Student: The target is a response regulator receiver domain-containing protein from Methylovirgula ligni.

Target sequence: MTFKRLVPVILVVEDEALVRFAAVGMLEDAGFRMIEAANSDEALELLAADSDVQLLFTDVNTPGTINGFALARQVRDRWPQIGIMIASGKQVPQNEKLPAGYRFEQKPYSPAAIVRHARELTSGWRGPAPGTLHLAF

Starting nanobody: QVQLQESGGGLVQAGGSLRLSCAASGTGDIIPVMGWYRQAPGKEREFVATIWINGKTRYADSVKGRFTISRDNAKNTVYLQMNSLKPEDTAVYYCAVVVLGDLFNQYWGQGTQVTVSS

Predicted structure:
Amino acid sequence: MTFKRLVPVILVVEDEALVRFAAVGMLEDAGFRMIEAANSDEALELLAADSDVQLLFTDVNTPGTINGFALARQVRDRWPQIGIMIASGKQVPQNEKLPAGYRFEQKPYSPAAIVRHARELTSGWRGPAPGTLHLAF
Amino acid sequence: QVQLQESGGGLVQAGGSLRLSCAASGTGDIIPVMGWYRQAPGKEREFVATIWINGKTRYADSVKGRFTISRDNAKNTVYLQMNSLKPEDTAVYYCAVVVLGDLFNQYWGQGTQVTVSS
Repeated sequence: MTFKRLVPVILVVEDEALVRFAAVGMLEDAGFRMIEAANSDEALELLAADSDVQLLFTDVNTPGTINGFALARQVRDRWPQIGIMIASGKQVPQNEKLPAGYRFEQKPYSPAAIVRHARELTSGWRGPAPGTLHLAF
Repeated sequence: QVQLQESGGGLVQAGGSLRLSCAASGTGDIIPVMGWYRQAPGKEREFVATIWINGKTRYADSVKGRFTISRDNAKNTVYLQMNSLKPEDTAVYYCAVVVLGDLFNQYWGQGTQVTVSS
């Protein structure tokens, strides 16, 4: 039983259409509502317009004015209630300063792991409460 | 390895129709997404259409209402029915897939030429 207001909303940021659509299909089948952006500029516009987003899912190499790390930092600063999941093909650099509440998914990764982590990052969401954010490492 | 075999390209007059096919083989994984891209001379490759394993479809605005994507899941084959073709549809058409075990990588076919004469 799912109410529309209770369905978690995930913004996926991915420039490659089929890859973005695969993420959308997988997460919709898991019960999430999906919003899409092809780059960081579109993502920021959508976030500014839509207060219902609960999780940002972006690739570290997201195109646009800023990359996926910089996008995640801006989202943390401007919308601290939004969980953040970043996909990466590399280990996170030791010297990278990361905002609290990031989760990193190292490629290649399983669909089941992505769905599980998205559920973890959205399961306790109650708006801008500090205790609803999940650190990923 | 995933292998993609396109067919169905050719020369057609404007207003005509073509049907492209692409069979995927060499993988035991489920293929949740299949689709088509195209690349015209001197241009970057662009998205055309995609279809999920459950039948949901999406199209680029430039082809909506003229092109129809479909798939046969038993054969791991995707089709593109192209109607009301225009000279600007002239391009090499590439099949592409995403497999379940590697959702953030896209596999490409070799391409098939479509030429639409005015």

All structures and changes in binding here are computed predictions, and none has been checked by measurement.

Numbering each chain sequentially, what happens with T50→L and R58→N in the binder's CDR2?

Tutor: The pair is predicted to be severely damaging. In the starting design, T50 rests against target L18 and F21, while R58 lies against F21 and forms a salt bridge with target E36. The variant has no reliable modelled pose, so the blame cannot be divided.

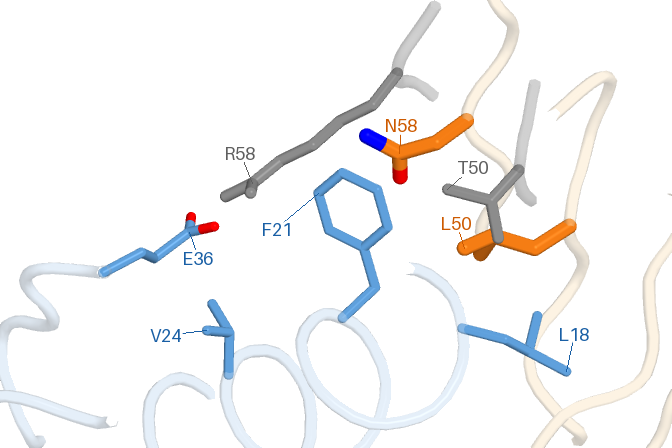
T50→L and R58→N near target L18, F21 and E36, with old side chains gray, new ones orange and target residues blue. In every panel, a dashed line is a polar contact in that particular model; the text goes by what most predictions agree on, which may be fewer bonds.

Student: What about R58→K alone?

Tutor: Predicted binding is weaker. Lysine keeps the positive charge and the contact with target F21, but loses the bridge to E36. Arginine's longer reach and broad charged tip probably let it serve both partners.

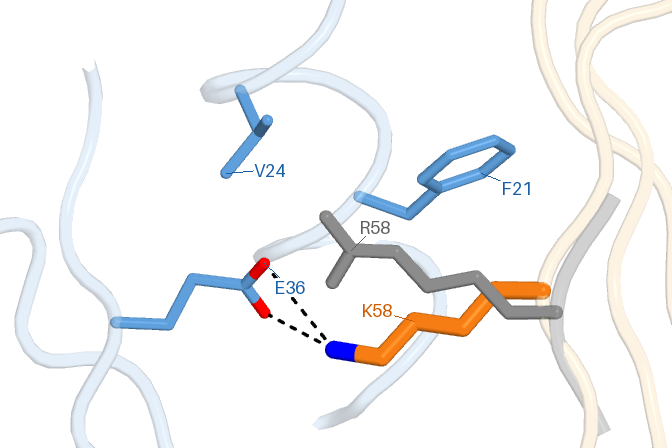
R58→K with target F21, V24 and E36.

Student: And F104→K, in CDR3?

Tutor: It is predicted to be tolerated. The phenylalanine sits among target V19, F57, K107 and Y109. Lysine keeps K107 and Y109, reaches A87 and forms salt bridges with E14 and D59, while binder V33 picks up target F21. The charge pairing may just offset the lost hydrophobic contact. The starting design remains the incumbent.

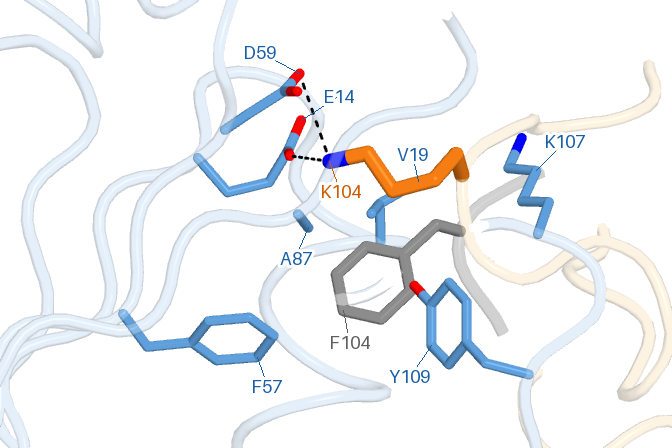
F104→K with target residues including E14, F57, D59 and K107.

Student: How do L100→D and N105→G fare together in that loop?

Tutor: The predicted effect is neutral, so neither is kept. Aspartate gives up most of leucine's contact with target P111, and glycine drops a faint touch on V19. Binder L103 gains target A22 and A23, but binder Y37 loses its hydrogen bond to E16, and F47 and T50 lose target L18. These changes may cancel.

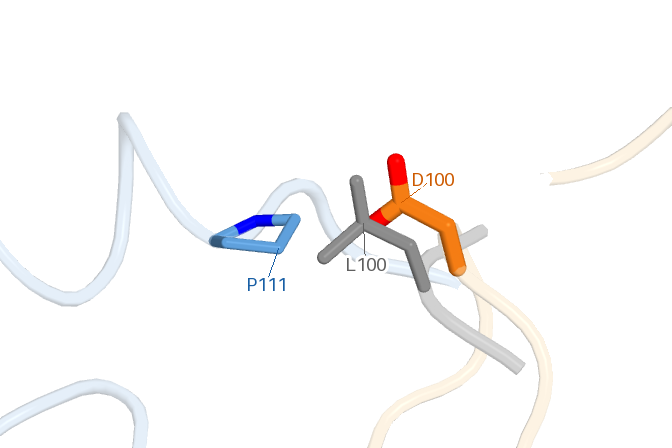
L100→D beside target P111.

Student: What does F104→G do?

Tutor: It brings a predicted gain and becomes the incumbent. The ring's contacts disappear, and the binder backbone now hydrogen-bonds to target K107. Glycine's small size and flexibility may let the loop settle closer, which could be worth more than the ring.

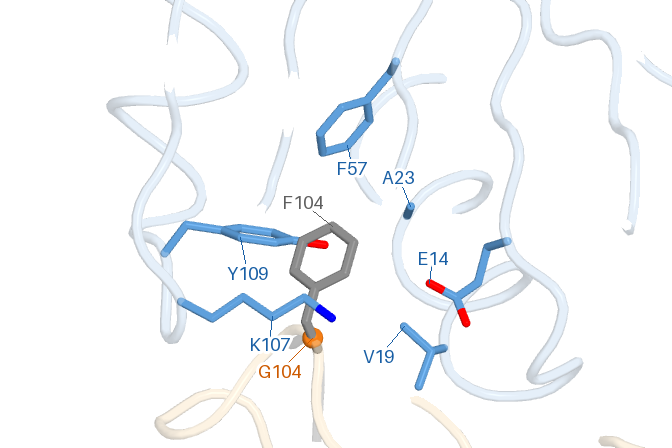
F104→G with target residues including V19, F57, K107 and Y109.

Student: On that new background, what about R58→T?

Tutor: There is a large predicted loss. Threonine still meets target F21, but it is short and uncharged, and the E36 salt bridge is gone. Since lysine also lacks the bridge yet costs less, length or charge probably matters in itself.

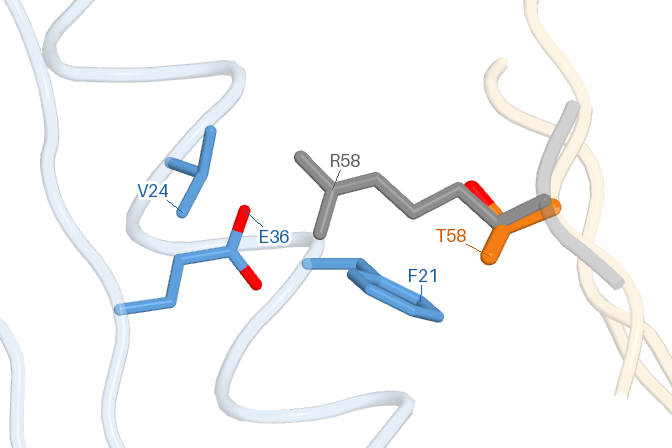
R58→T with target F21, V24 and E36.

Student: And N105→L in CDR3?

Tutor: Predicted binding is essentially unchanged. Asparagine only grazes target V19 and K107, whereas leucine leans on P108. That nonpolar contact seems to add little, and the incumbent keeps N105.

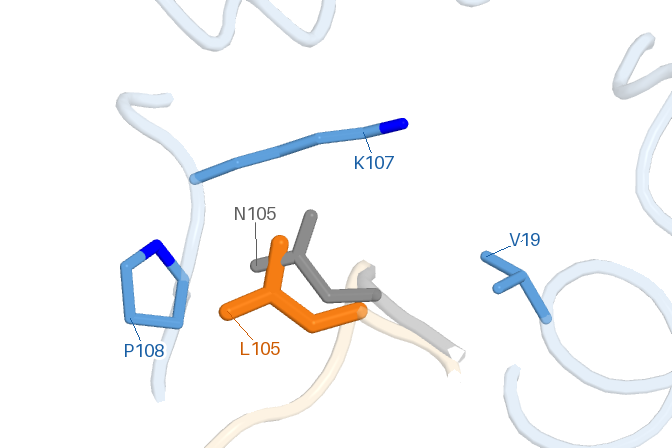
N105→L with target V19, K107 and P108.

Student: What comes of P32→Y in CDR1?

Tutor: It is predicted to be advantageous. Proline makes no lasting contact, while tyrosine lies against target A22 and M26 and hydrogen-bonds to the M26 backbone. A ring with a polar tip appears to suit this helix, covering nonpolar surface while reaching its main chain. Y32 joins G104 in the incumbent.

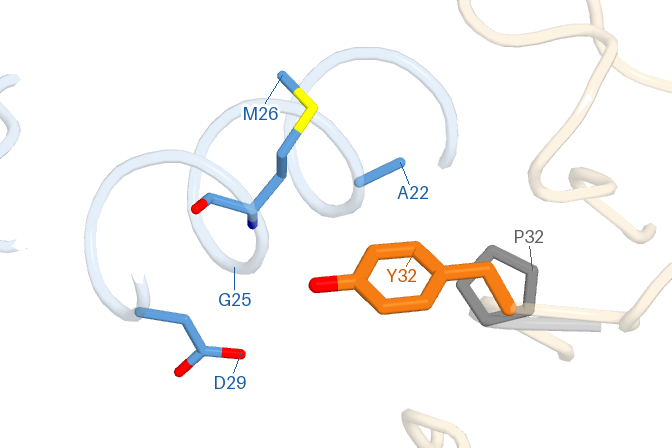
P32→Y with target A22, G25, M26 and D29.

Student: How about L103→Y in CDR3?

Tutor: The predicted effect is negative, so leucine stays. Both residues touch target M26, Y109 and P111 and make a main-chain hydrogen bond with Y109. The contacts don't explain the loss, though the larger ring may fit less comfortably.

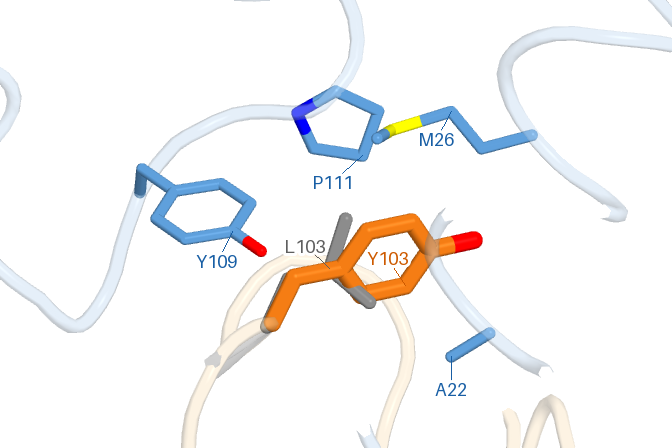
L103→Y with target A22, M26, Y109 and P111.

Student: What happens next door with G101→Q and D102→K?

Tutor: Predicted binding is stronger, and both swaps enter the incumbent. Glycine only brushes target P108, whereas glutamine rests against P111. Lysine keeps aspartate's contact with P108. Elsewhere, binder T50 gains target L18, and Q106 takes over target V19 from V98. Longer side chains may cover these prolines better, but neither swap can be credited alone.

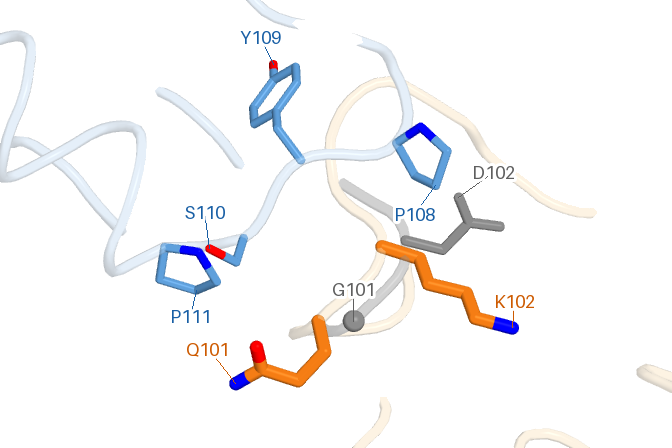
G101→Q and D102→K with target P108, Y109, S110 and P111.

Student: And G35→L in CDR1 together with R58→N?

Tutor: The predicted loss is large. Leucine presses against target L18, which glycine scarcely meets, and binder Y37 loses its hydrogen bonds to the backbone of target A17 and L18. Asparagine holds neither F21 nor E36, and a new contact from binder W52 to target A22 does not compensate. Either swap could be costly.

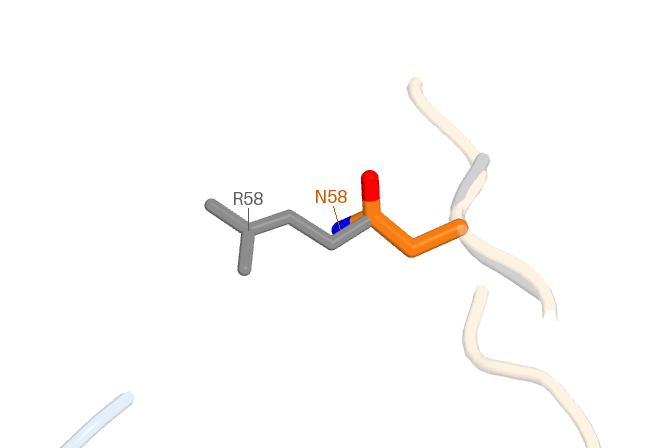
R58→N with the old binder laid onto the new pose, and no target residue near enough to draw.

Student: What does V98→P do in CDR3?

Tutor: It is predicted to be highly damaging. Valine touches target L18 and A22, while proline touches L18 and V19, and the binder shifts position. Binder W52 gains target A22 and M26, but Y32 loses both, along with its hydrogen bond to M26. Proline's constrained backbone and missing amide hydrogen may distort the base of the loop.

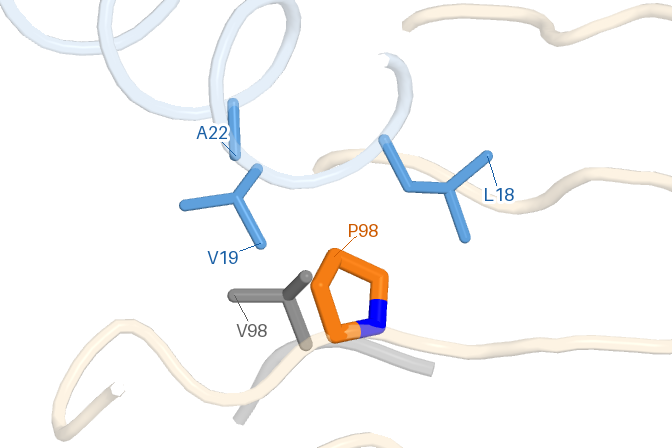
V98→P with target L18, V19 and A22.

Student: What about L103→I?

Tutor: Predicted binding weakens. Isoleucine keeps leucine's partners and the main-chain bond to target Y109, and even adds A22, though binder T50 loses target L18. The cause is unclear, but together with the tyrosine result it suggests that leucine's particular shape matters.

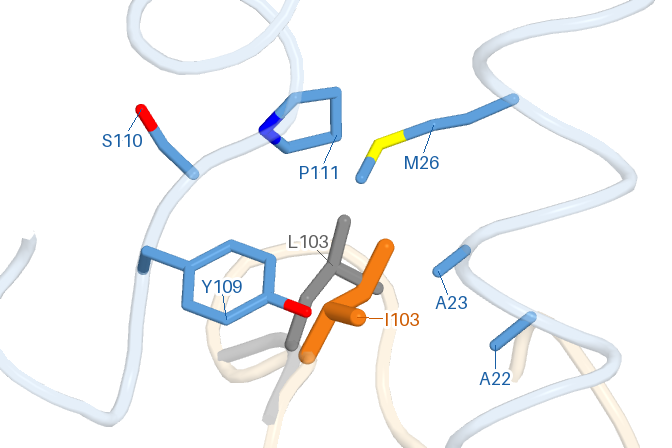
L103→I with target residues including A22, M26, Y109 and P111.

Student: And G35→W with T50→R?

Tutor: The predicted effect is strongly negative. In the incumbent, both small residues face target L18, and T50 also meets F21. The variant yields no dependable pose, so its contacts are unknown. Crowding, or a charge against that hydrophobic patch, could be responsible.

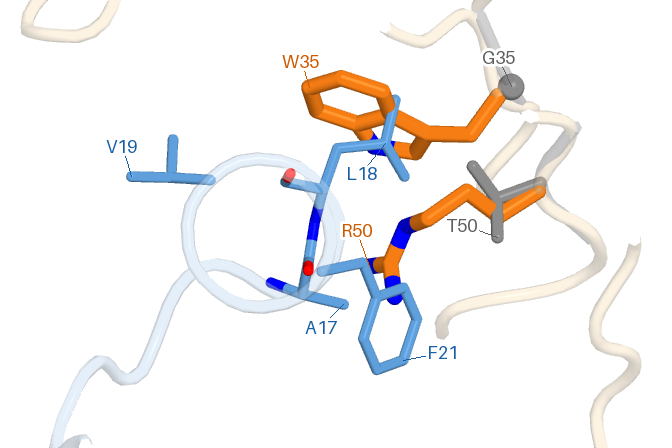
G35→W and T50→R laid onto the earlier design's pose, with target A17, L18, V19 and F21.

Student: What does G35→D do by itself?

Tutor: Predicted binding is much weaker. Aspartate fills out glycine's faint contact with target L18, but binder Y37 loses its contact with that side chain and its hydrogen bond to the A17 backbone, and binder F47 loses A17. Even a modest side chain seems to displace these framework residues, and burying a charge would add to the cost.

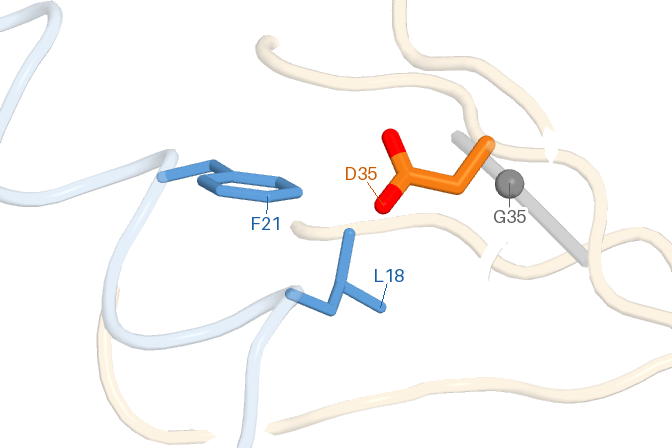
G35→D with target L18 and F21.

Student: How do R58→I and G104→Q fare?

Tutor: Together they give a large predicted loss. Isoleucine keeps target F21 but cannot pair with E36. Glutamine touches target K107 and P108 but lacks glycine's backbone bond to K107, and binder L103 loses its bond to Y109. Replacing R58 is costly elsewhere too, so glutamine's share is uncertain.

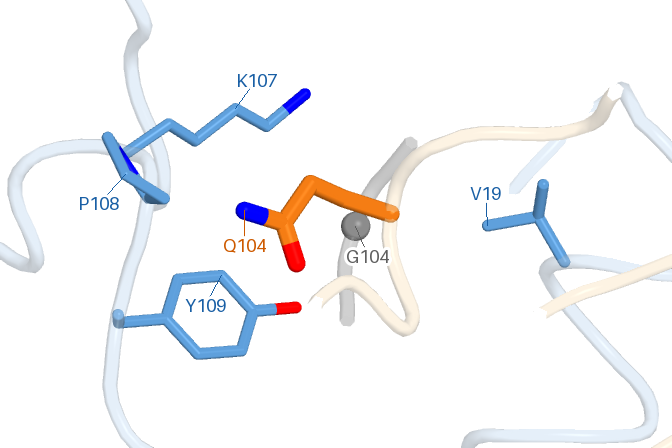
G104→Q with target V19, K107, P108 and Y109.

Student: And G35→K?

Tutor: It is predicted to be very damaging. No trustworthy pose emerges to compare with glycine's light touch on target L18. Every variant with a side chain here fares badly, whether acidic, basic or hydrophobic, and although the hydrophobic ones come with other swaps, lack of room is the likeliest shared cause.

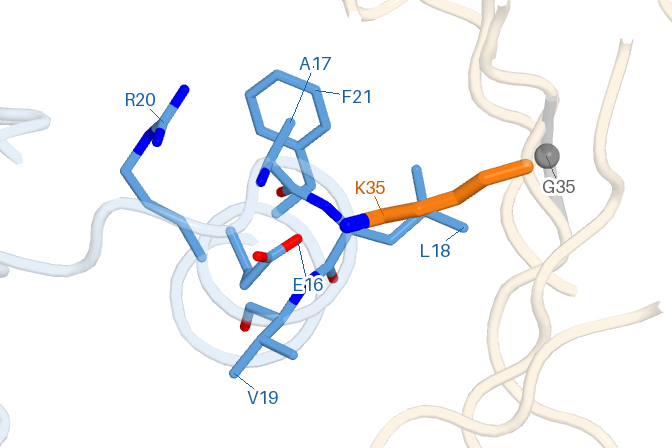
G35→K laid onto the earlier design's pose, with target residues including A17, L18 and F21.

Student: Which design comes out best overall?

Tutor: The incumbent carrying P32→Y, G101→Q, D102→K and F104→G. Its predicted binding is much stronger than the starting design's, and its interface is modelled with confidence.

Final sequence: QVQLQESGGGLVQAGGSLRLSCAASGTGDIIYVMGWYRQAPGKEREFVATIWINGKTRYADSVKGRFTISRDNAKNTVYLQMNSLKPEDTAVYYCAVVVLQKLGNQYWGQGTQVTVSS

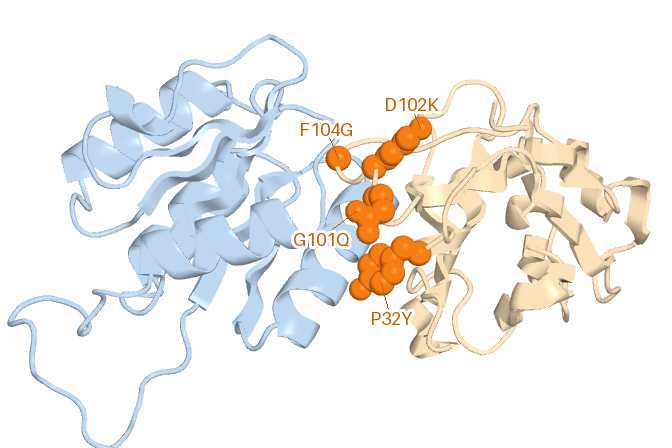
The whole final complex, with the target pale blue, the binder pale orange and the changed side chains as orange spheres.

Student: So what does this target want from a binder?

Tutor: The predictions favor close, largely nonpolar cover of the target helix bearing A17, L18, F21, A22 and M26. Binder V33, T50 and V98 supply compact side chains, and Y32, Y37, F47 and W52 supply rings, with the tyrosines and tryptophan also hydrogen-bonding to the helix backbone. Around that patch, binder R58 pairs with target E36, K56 with E28, and Q106 with E16. Of these, only R58 is varied, and arginine does best.

Along the target stretch from K107 to P111, the predictions favor main-chain hydrogen bonds from binder L103 and G104, with leucine's shape at the first and no side chain at the second. Q101 and K102 are favored as a pair against the prolines, while position 105 seems permissive. On the binder, the predictions argue against any side chain at 35, proline at 98, tyrosine or isoleucine at 103, and giving up arginine at 58. Enlarging T50 also looks risky, though that swap never appears alone.